Target, UPF0102 protein TherJR_2027 from Eubacteriales: MSKARLELGRKGEELAAEYLQRKGFRIIKQNYRCFFGEIDIVAVDKEYLVFVEVRTKSSAKFGTHAESITSRKIQKIRRVAECFLTCFPEQVNRKMRFDFVGVNLKSDKPQIEHYAGVF

Starting nanobody, numbered sequentially along its chain: QVQLVESGGGLVRTGGSLRLSCAASGSTSGLIHMKWYRQAPGLQREWIATILFSGRVYYASSVEGRFTGSRENEETVYLYLNNLEPEDTAVYYCEVFDILSNRYYWGQGTQVTVSS

Structure prediction before any mutation:
């Protein structure tokens, strides 16, 4: 049933990771999960520890990536970030940043948009 | 906009103790964890401790065992300074990251002076 959506999401996340690596990010973790939720990509960009949300679409509706963060999303981000820092305590002194990466697969050539530090 | 105010500094003798406070105000719903730094005259700022949202604390090796951090709530943390020595004389600052603005905020600092 949702096999095609899982494959689409996985492809989008792989493209996002490759894109970020080409920009000089060092990927620490993909698909980081804990009891409180998940983060698609956790990476280092210079002095920043970056938590990246990836959204993949195959339609032309993919135009606005930076949506308002709800209080529920803030609570999830707080808890998942803490889980990550508990597992990777050497990262506790880095500056934190939240990025968004949109991947549009509508055309033959994927379109990738990276919004650094948007909220 | 987030405002941080440190307090609790002062003059204390060697071997004494102080409790520092850091209180955040303003738009605080996006704050995640708070850090303590200090800066002695002529030196760079030195990281002291990171107090996570849950209250778990990580310390710099230079103060581990003597300083204790704690979290009262989402807006307020403490740093307990014990067995103070003249070398601990510095301005102590707190810093917080706000995920809503994706920015760091610093307080004005509170002076700690340790006399012999």
């Amino acid at each position: 049933m949702s096999k095609a959506r899982l494959e689409l999401g996985r492809k989008g996340e792989e493209l996002a990771a490759e894109y970020l690596q080409r920009k000089g990010f060092r990927i620490i973790k993909q698909n980081y999960r804990c009891f409180f939720g998940e983060i698609d990509i956790v990476a280092v960009d210079k002095e920043y520890l970056v938590f990246v949300e990836v959204r993949t679409k195959s339609s032309a509706k993919f135009g606005t990536h930076a949506e308002s963060i709800t209080s529920r999303k803030i609570q999830k981000i707080r808890r998942v970030a803490e889980c990550f820092l508990t597992c990777f305590p050497e990262q506790v002194n880095r500056k934190m940043r939240f990025d968004f990466v949109g991947v549009n697969l509508k055309s033959d050539k994927p379109q990738i948009e990276h919004y650094a530090g948007v909220f | 906009q987030v405002q941080l105010v440190e307090s609790g500094g002062g003059l204390v003798r060697t071997g004494g103790s102080l409790r520092l406070s850091c209180a955040a105000s303003g738009s605080t719903s996006g704050l995640i964890h708070m850090k303590w730094y200090r800066q002695a005259p002529g030196l760079q700022r030195e990281w002291i401790a990171t107090i996570l949202f849950s209250g778990r604390v990580y310390y710099a090796s230079s103060v581990e065992g003597r300083f204790t951090g704690s979290r009262e709530n989402e807006e307020t943390v403490y740093l307990y300074l014990n067995n103070l020595e003249p070398e601990d004389t510095a301005v102590y600052y707190c810093e917080v990251f706000d995920i809503l603005s994706n920015r760091y905020y610093w307080g004005q600092g509170t002076q700690v002076t340790v006399s012999s």

All structures and effects here are computed rather than measured, and each effect comes from comparing predicted interfaces.

## Design 1: Y58L

The starting nanobody is the first template. Y58L replaces its CDR2 tyrosine, which rests against the target's Pro89 and Val92. The modelled interaction gets much weaker, and the nanobody can no longer be placed with confidence. Leucine is shorter and has no ring, so it may leave a gap that this template cannot make up for.

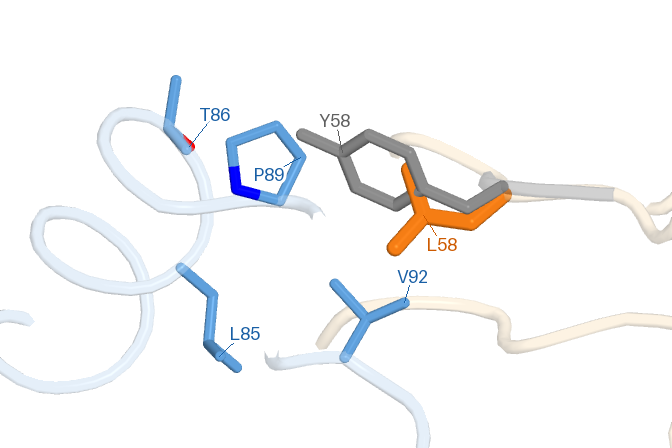
Y58L laid onto the template's pose near target Leu85, Thr86, Pro89 and Val92, with the old side chain gray, the new one orange and target residues blue. Only one of the repeated predictions is pictured each time, with dashes for its possible hydrogen bonds; the description keeps to bonds found in a majority of the models.

## Design 2: Y58L/N102S

Y58L is now paired with N102S in CDR3, where Asn102 hydrogen bonds to the backbone of target Phe98 and Gly117 and lies against Gly117. The pair is predicted to be very harmful, again leaving the pose uncertain. Since Y58L alone does the same, this says little about serine. The template stays.

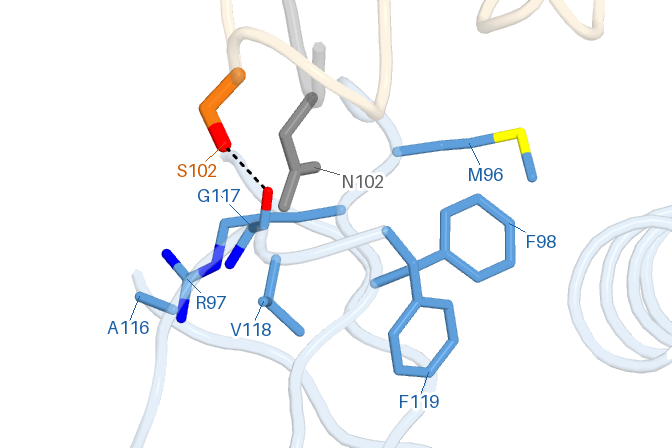
N102S near target Phe98, Gly117, Val118 and Phe119.

## Design 3: K35R/L52F

In CDR1, Lys35 hydrogen bonds to the backbone of target Val92, Asn93 and Arg94. In CDR2, Leu52 leans on target Glu82. Changing them to arginine and phenylalanine makes the modelled interaction stronger, and this design becomes the template.

Arg35 keeps the bonds to target Asn93 and Arg94 and also packs against Asn93. Phe52 extends from target Glu82 to Leu85 and Val92. Meanwhile, binder Ile32 loosens from target Arg78, and binder Ser54 loses its backbone bond to target Glu82. Arginine is a good donor to backbone carbonyls, and the ring covers more nonpolar surface, so either edit could account for the gain.

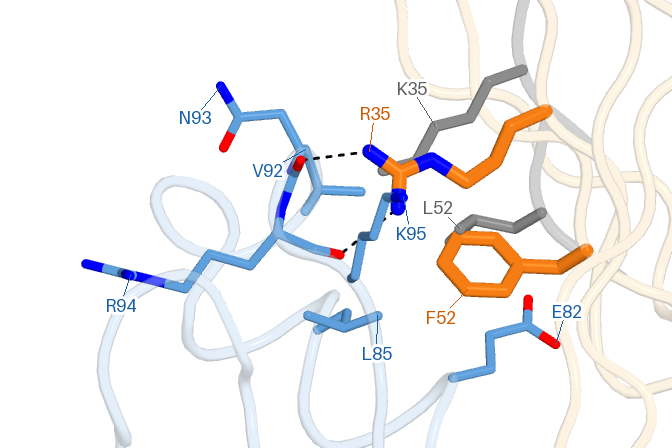
K35R/L52F with target Glu82, Leu85, Val92, Asn93 and Arg94.

## Design 4: T28Y/H33D

Both edits fall in CDR1, where Thr28 only grazes target Arg78 and His33 sits against target Met96. Together they are expected to hurt, so neither is kept. Tyr28 finds no lasting partner, Asp33 hardly reaches the methionine, and contacts shift around binder Ile32, Arg35 and Ile99. A short, charged side chain is plausibly a poor cover for methionine, though the two edits are not separated.

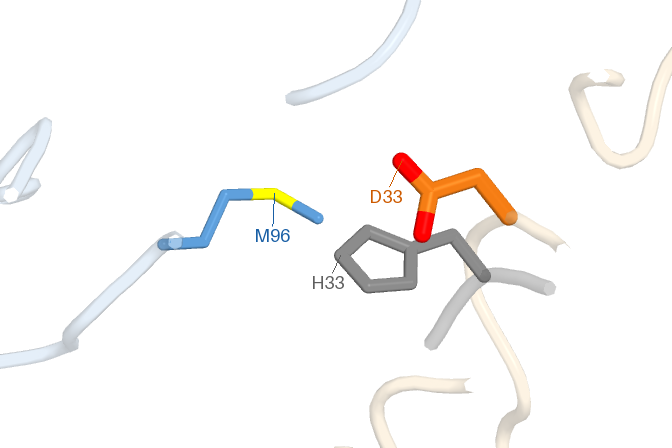
H33D beside target Met96.

## Design 5: N102S

N102S is tried alone, with Asn102 in the current template simply resting on target Gly117. The edit is predicted to be harmless but no improvement, and the template keeps asparagine. Ser102 hydrogen bonds to the Gly117 backbone, and binder Ile99 picks up target Phe119. A small polar side chain seems sufficient beside this stretch of backbone.

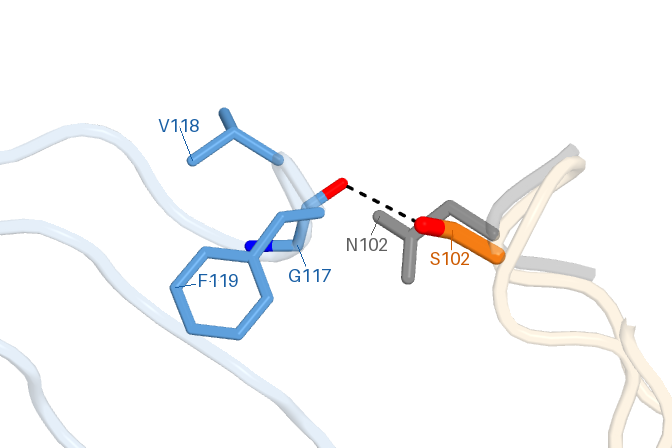
N102S with target Gly117, Val118 and Phe119.

## Design 6: S29L/S54R

Ser29 in CDR1 bonds through its backbone to target Arg78, while Ser54 in CDR2 hydrogen bonds to target Glu82. With leucine and arginine in their places, the modelled interaction gets far weaker and no reliable pose emerges. Arginine could in principle pair with glutamate, but both replacements are much larger than serine and may crowd the target's helix.

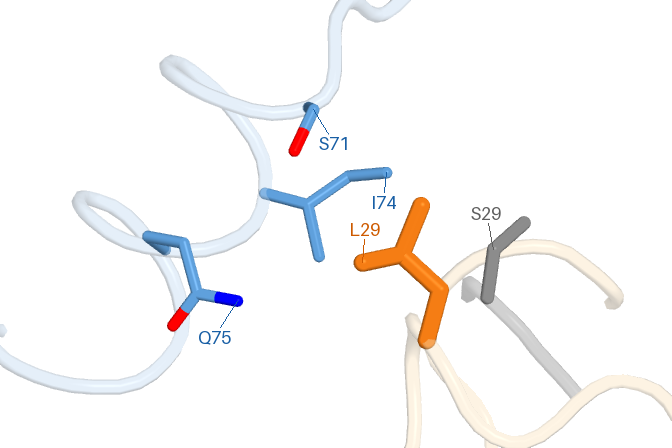
S29L near target Ser71, Ile74 and Gln75.

## Design 7: L100I/N102W

These CDR3 edits replace Leu100, which touches target Ile74, and Asn102, which touches target Gly117. They are expected to hurt badly, and the model cannot settle on a binding arrangement. Tryptophan may be too bulky where asparagine and serine both fit. Isoleucine's branch near the backbone could also disturb the loop.

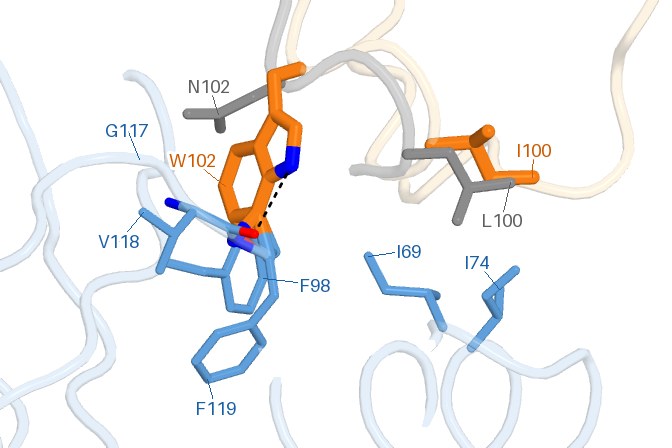
L100I/N102W near target Ile69, Ile74, Phe98, Gly117 and Phe119.

## Design 8: F52H/Y104V

Phe52 covers target Glu82, Leu85 and Val92. Tyr104 in CDR3 lies along target Lys95 and hydrogen bonds to the backbone of Met96. Swapping in histidine and valine is predicted to be very harmful, with the placement left in doubt. Histidine is more polar than phenylalanine, and valine has neither tyrosine's reach nor its hydroxyl, so either could be responsible.

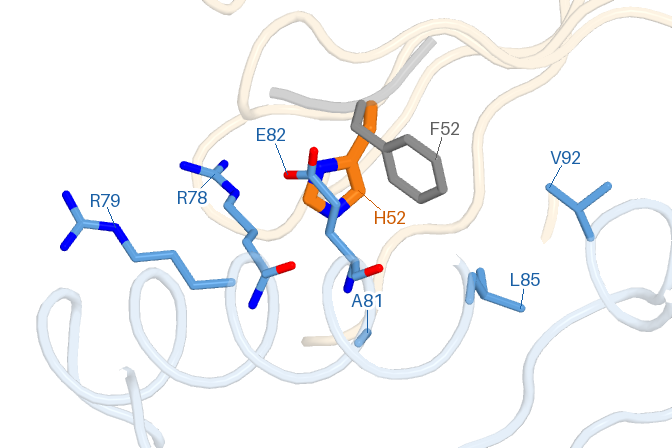
F52H laid onto the template's pose near target Glu82, Leu85 and Val92.

## Design 9: S29L/F52S

S29L returns, at the serine whose backbone bonds to target Arg78. It comes with F52S, which removes the ring from target Glu82, Leu85 and Val92. The modelled interaction weakens sharply, and there is no trustworthy pose to inspect. Serine would probably leave the nonpolar patch uncovered, but S29L may contribute too.

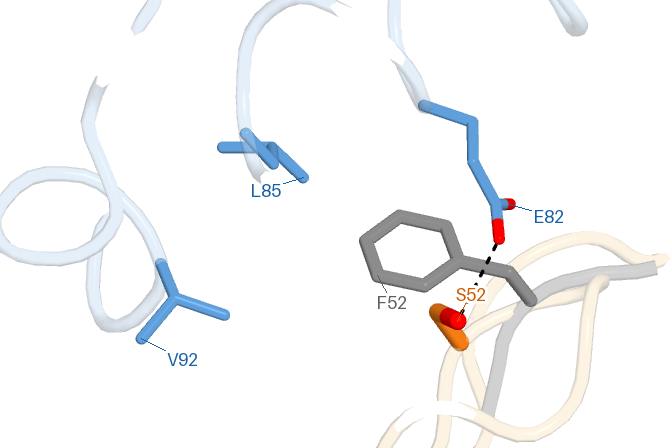
F52S near target Glu82, Leu85 and Val92.

## Design 10: F53Q

Phe53 in CDR2 packs against target Arg78. Changing it alone to glutamine is expected to hurt a great deal, and the predicted complex becomes unreliable. An aromatic face suits arginine's long chain and flat, charged tip, and a flexible amide probably cannot give the same support.

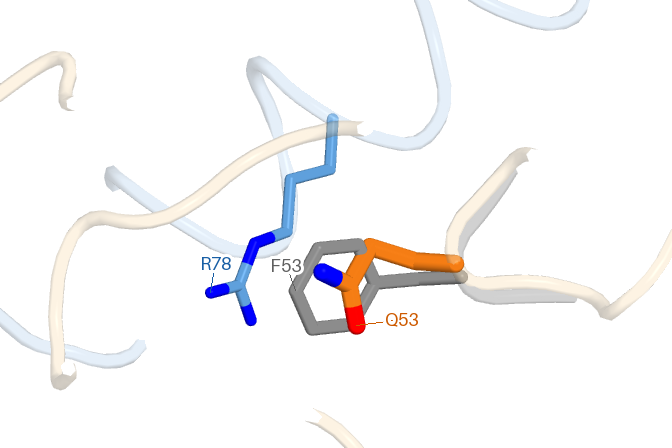
F53Q beside target Arg78.

## Design 11: I99Q

Ile99 in CDR3 nestles among target Ile69, Ile77 and Phe98. Glutamine here is predicted to be highly harmful, and the nanobody has no convincing placement. All three neighbours are hydrophobic, so the likely cost is burying an amide with no good hydrogen-bond partner.

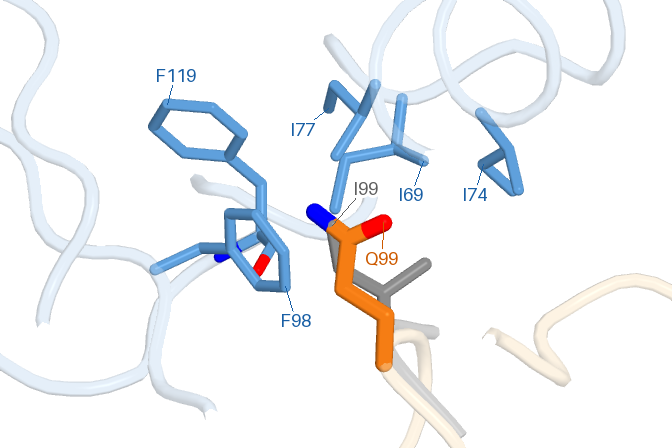
I99Q near target Ile69, Ile74, Ile77, Phe98 and Phe119.

## Design 12: I32L

Ile32 in CDR1 only brushes target Ile74, Ile77, Arg78 and Met96. With leucine there, the modelled interaction gets stronger, and I32L joins K35R/L52F in the template. Leu32 packs against target Arg78 and Met96, although binder Ile99 loses target Phe98. The two side chains are the same size, so the gain probably comes from shape: leucine branches farther out and may fill this space better.

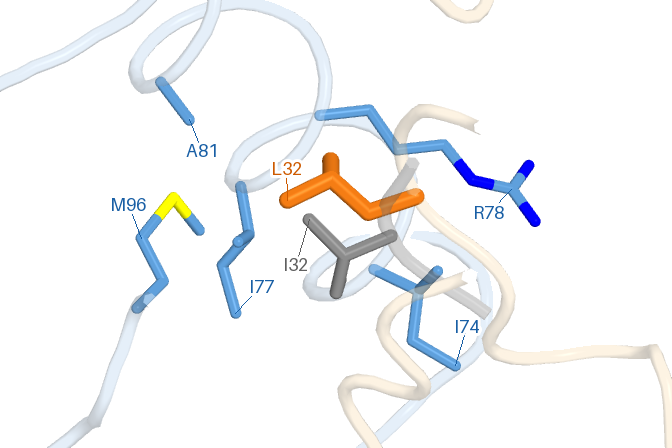
I32L among target Ile74, Ile77, Arg78, Ala81 and Met96.

## Design 13: L31V/S54M

Leu31 in CDR1 makes a backbone hydrogen bond to target Arg78, and Ser54 bonds to target Glu82. Valine and methionine at these positions make the modelled interaction much weaker, with no dependable pose. Methionine cannot replace serine's hydroxyl as a partner for glutamate. Valine could keep a backbone bond but may change the loop's shape.

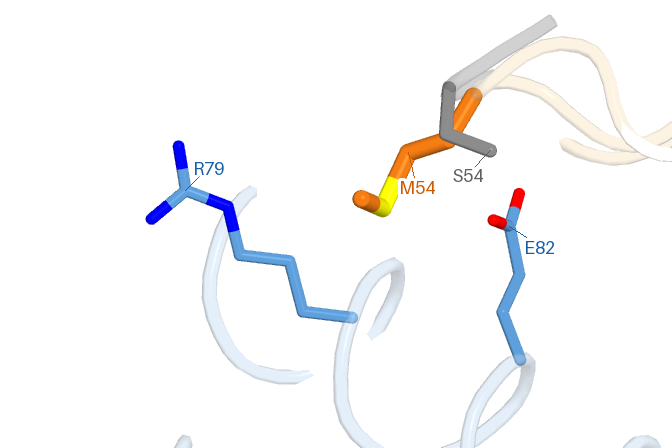
S54M near target Arg79 and Glu82.

## Design 14: L31Q/L100K

Two leucines change: Leu31, whose backbone bonds to target Arg78, and Leu100, which packs on target Ile69 and Ile74. The combination is expected to hurt severely, and the docking becomes uncertain. Lysine would bring a charge to two hydrophobic residues, a plausible cause, though glutamine's share is unknown.

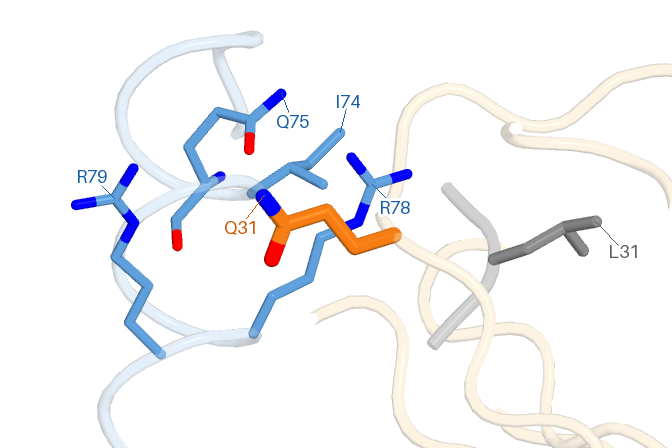
L31Q laid onto the template's pose near target Ile74, Gln75, Arg78 and Arg79.

## Design 15: G30S/F52Y

Gly30 in CDR1 skims target Ile74 and Arg78, and Phe52 now rests on target Glu82 and Leu85. Serine and tyrosine are together predicted to be very harmful, so the template stands.

Ser30 packs on target Ile74, and Tyr52 keeps both of phenylalanine's partners. Binder Phe53 and Ser54 gain backbone bonds to target Glu82, binder Arg35 trades target Asn93 for Val92, and binder Thr50 loses target Val92. These contacts do not explain so large a drop. Losing glycine's flexibility or burying a hydroxyl might.

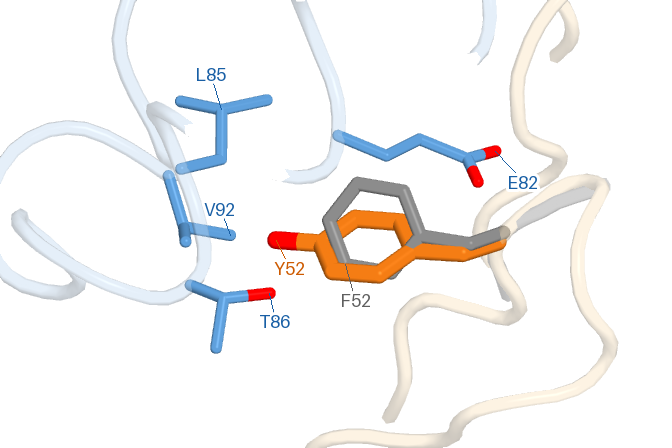
F52Y with target Glu82, Leu85, Thr86 and Val92.

## Design 16: L31W/F53N

Both original residues engage target Arg78, Leu31 through its backbone and Phe53 through packing. With tryptophan and asparagine, the modelled interaction gets weaker, and the edits are dropped.

Trp31 preserves the backbone bond. Asn53 leaves the arginine to pack against and hydrogen bond with target Glu82, while binder Ser54 loses its own bond there and binder Leu100 loses target Ile69. As with F53Q, the missing ring may be the cost, though tryptophan's effect is not isolated.

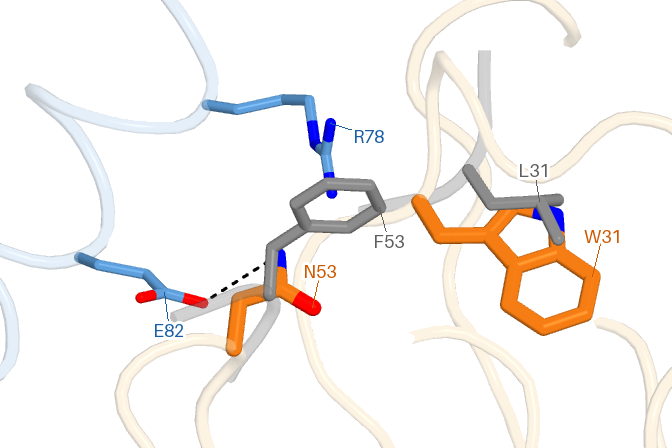
L31W/F53N with target Arg78 and Glu82.

## Design 17: S54N/I99H

Ser54 hydrogen bonds to target Glu82, and Ile99 currently touches target Ile77 and Phe119. Replacing them with asparagine and histidine is expected to hurt greatly, and the model offers no credible pose. This agrees with I99Q in suggesting that polar groups are unwelcome in that hydrophobic site, but Asn54 may also play a part.

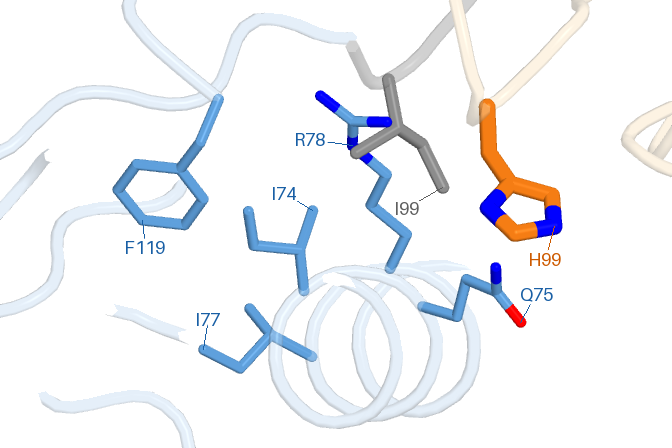
I99H near target Ile74, Ile77, Arg78 and Phe119.

## Design 18: Y58L/N102S

The pair from Design 2 is applied to the template carrying I32L/K35R/L52F. Here Tyr58 packs on target Pro89, and Asn102 lies against target Gly117 and bonds to the backbone of Phe98 and Gly117. The modelled interaction gets stronger, and both edits are kept.

Ser102 bonds to the backbone of target Gly117 and Phe119, while Leu58 only lightly touches target Leu85, Thr86 and Val92. Binder Arg56 gains packing on target Glu82, binder Arg35 shifts from target Asn93 to Val92, and binder Tyr104 loses packing on target Met96. Neither edit is tested alone on this template. The reversal from Design 2 shows that context matters: perhaps the earlier edits anchor the nanobody well enough to make Tyr58 dispensable.

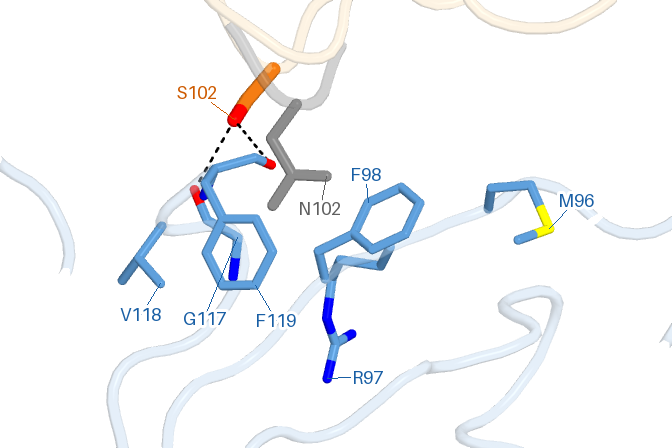
N102S with target Phe98, Gly117, Val118 and Phe119.

## What the predictions favor

Design 18 is the best overall. It carries I32L/K35R/L52F/Y58L/N102S, has a confidently modelled interface, and is predicted to interact far more strongly than the starting nanobody.

Final sequence: QVQLVESGGGLVRTGGSLRLSCAASGSTSGLLHMRWYRQAPGLQREWIATIFFSGRVLYASSVEGRFTGSRENEETVYLYLNNLEPEDTAVYYCEVFDILSSRYYWGQGTQVTVSS

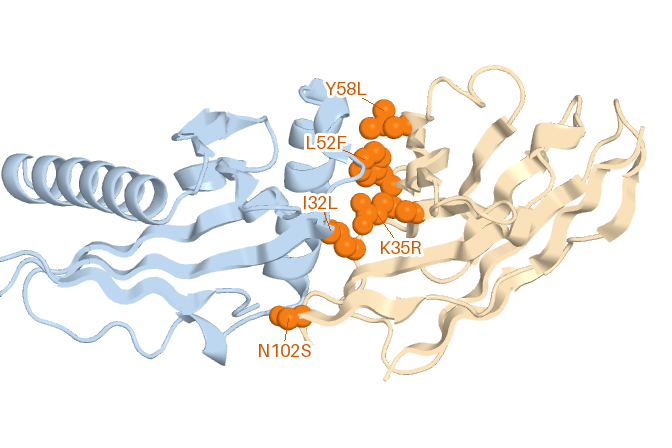
The final complex, with the target pale blue, the binder pale orange and side chains that differ from the start as orange spheres.

On the target's helix, the predictions favor surrounding Arg78 with the binder's aromatic Phe53, a well-fitted Leu32 that also reaches target Met96, and backbone bonds from binder Ser29 and Leu31. Binder Phe52 covers target Glu82 and Leu85, while binder Ser54 and Arg56 meet Glu82 with a hydrogen bond and a salt bridge. The target's hydrophobic Ile69, Ile74, Ile77 and Phe98 suit nonpolar CDR3 residues: Phe97, Ile99 and Leu100.

Exposed target backbone suits hydrogen-bond donors. Binder Arg35 serves target Val92 and Arg94, binder Tyr104 serves target Met96, and a small polar residue at binder position 102 serves target Gly117 and Phe119. Binder Trp47 and Thr50 add packing on target Val92.

The clearest things to avoid are glutamine at binder positions 53 and 99, and removing Tyr58 from the otherwise unchanged starting nanobody. Paired edits also argue, less firmly, against polar residues at binder positions 52 and 100, larger ones at 29 and 54, and tryptophan at 102.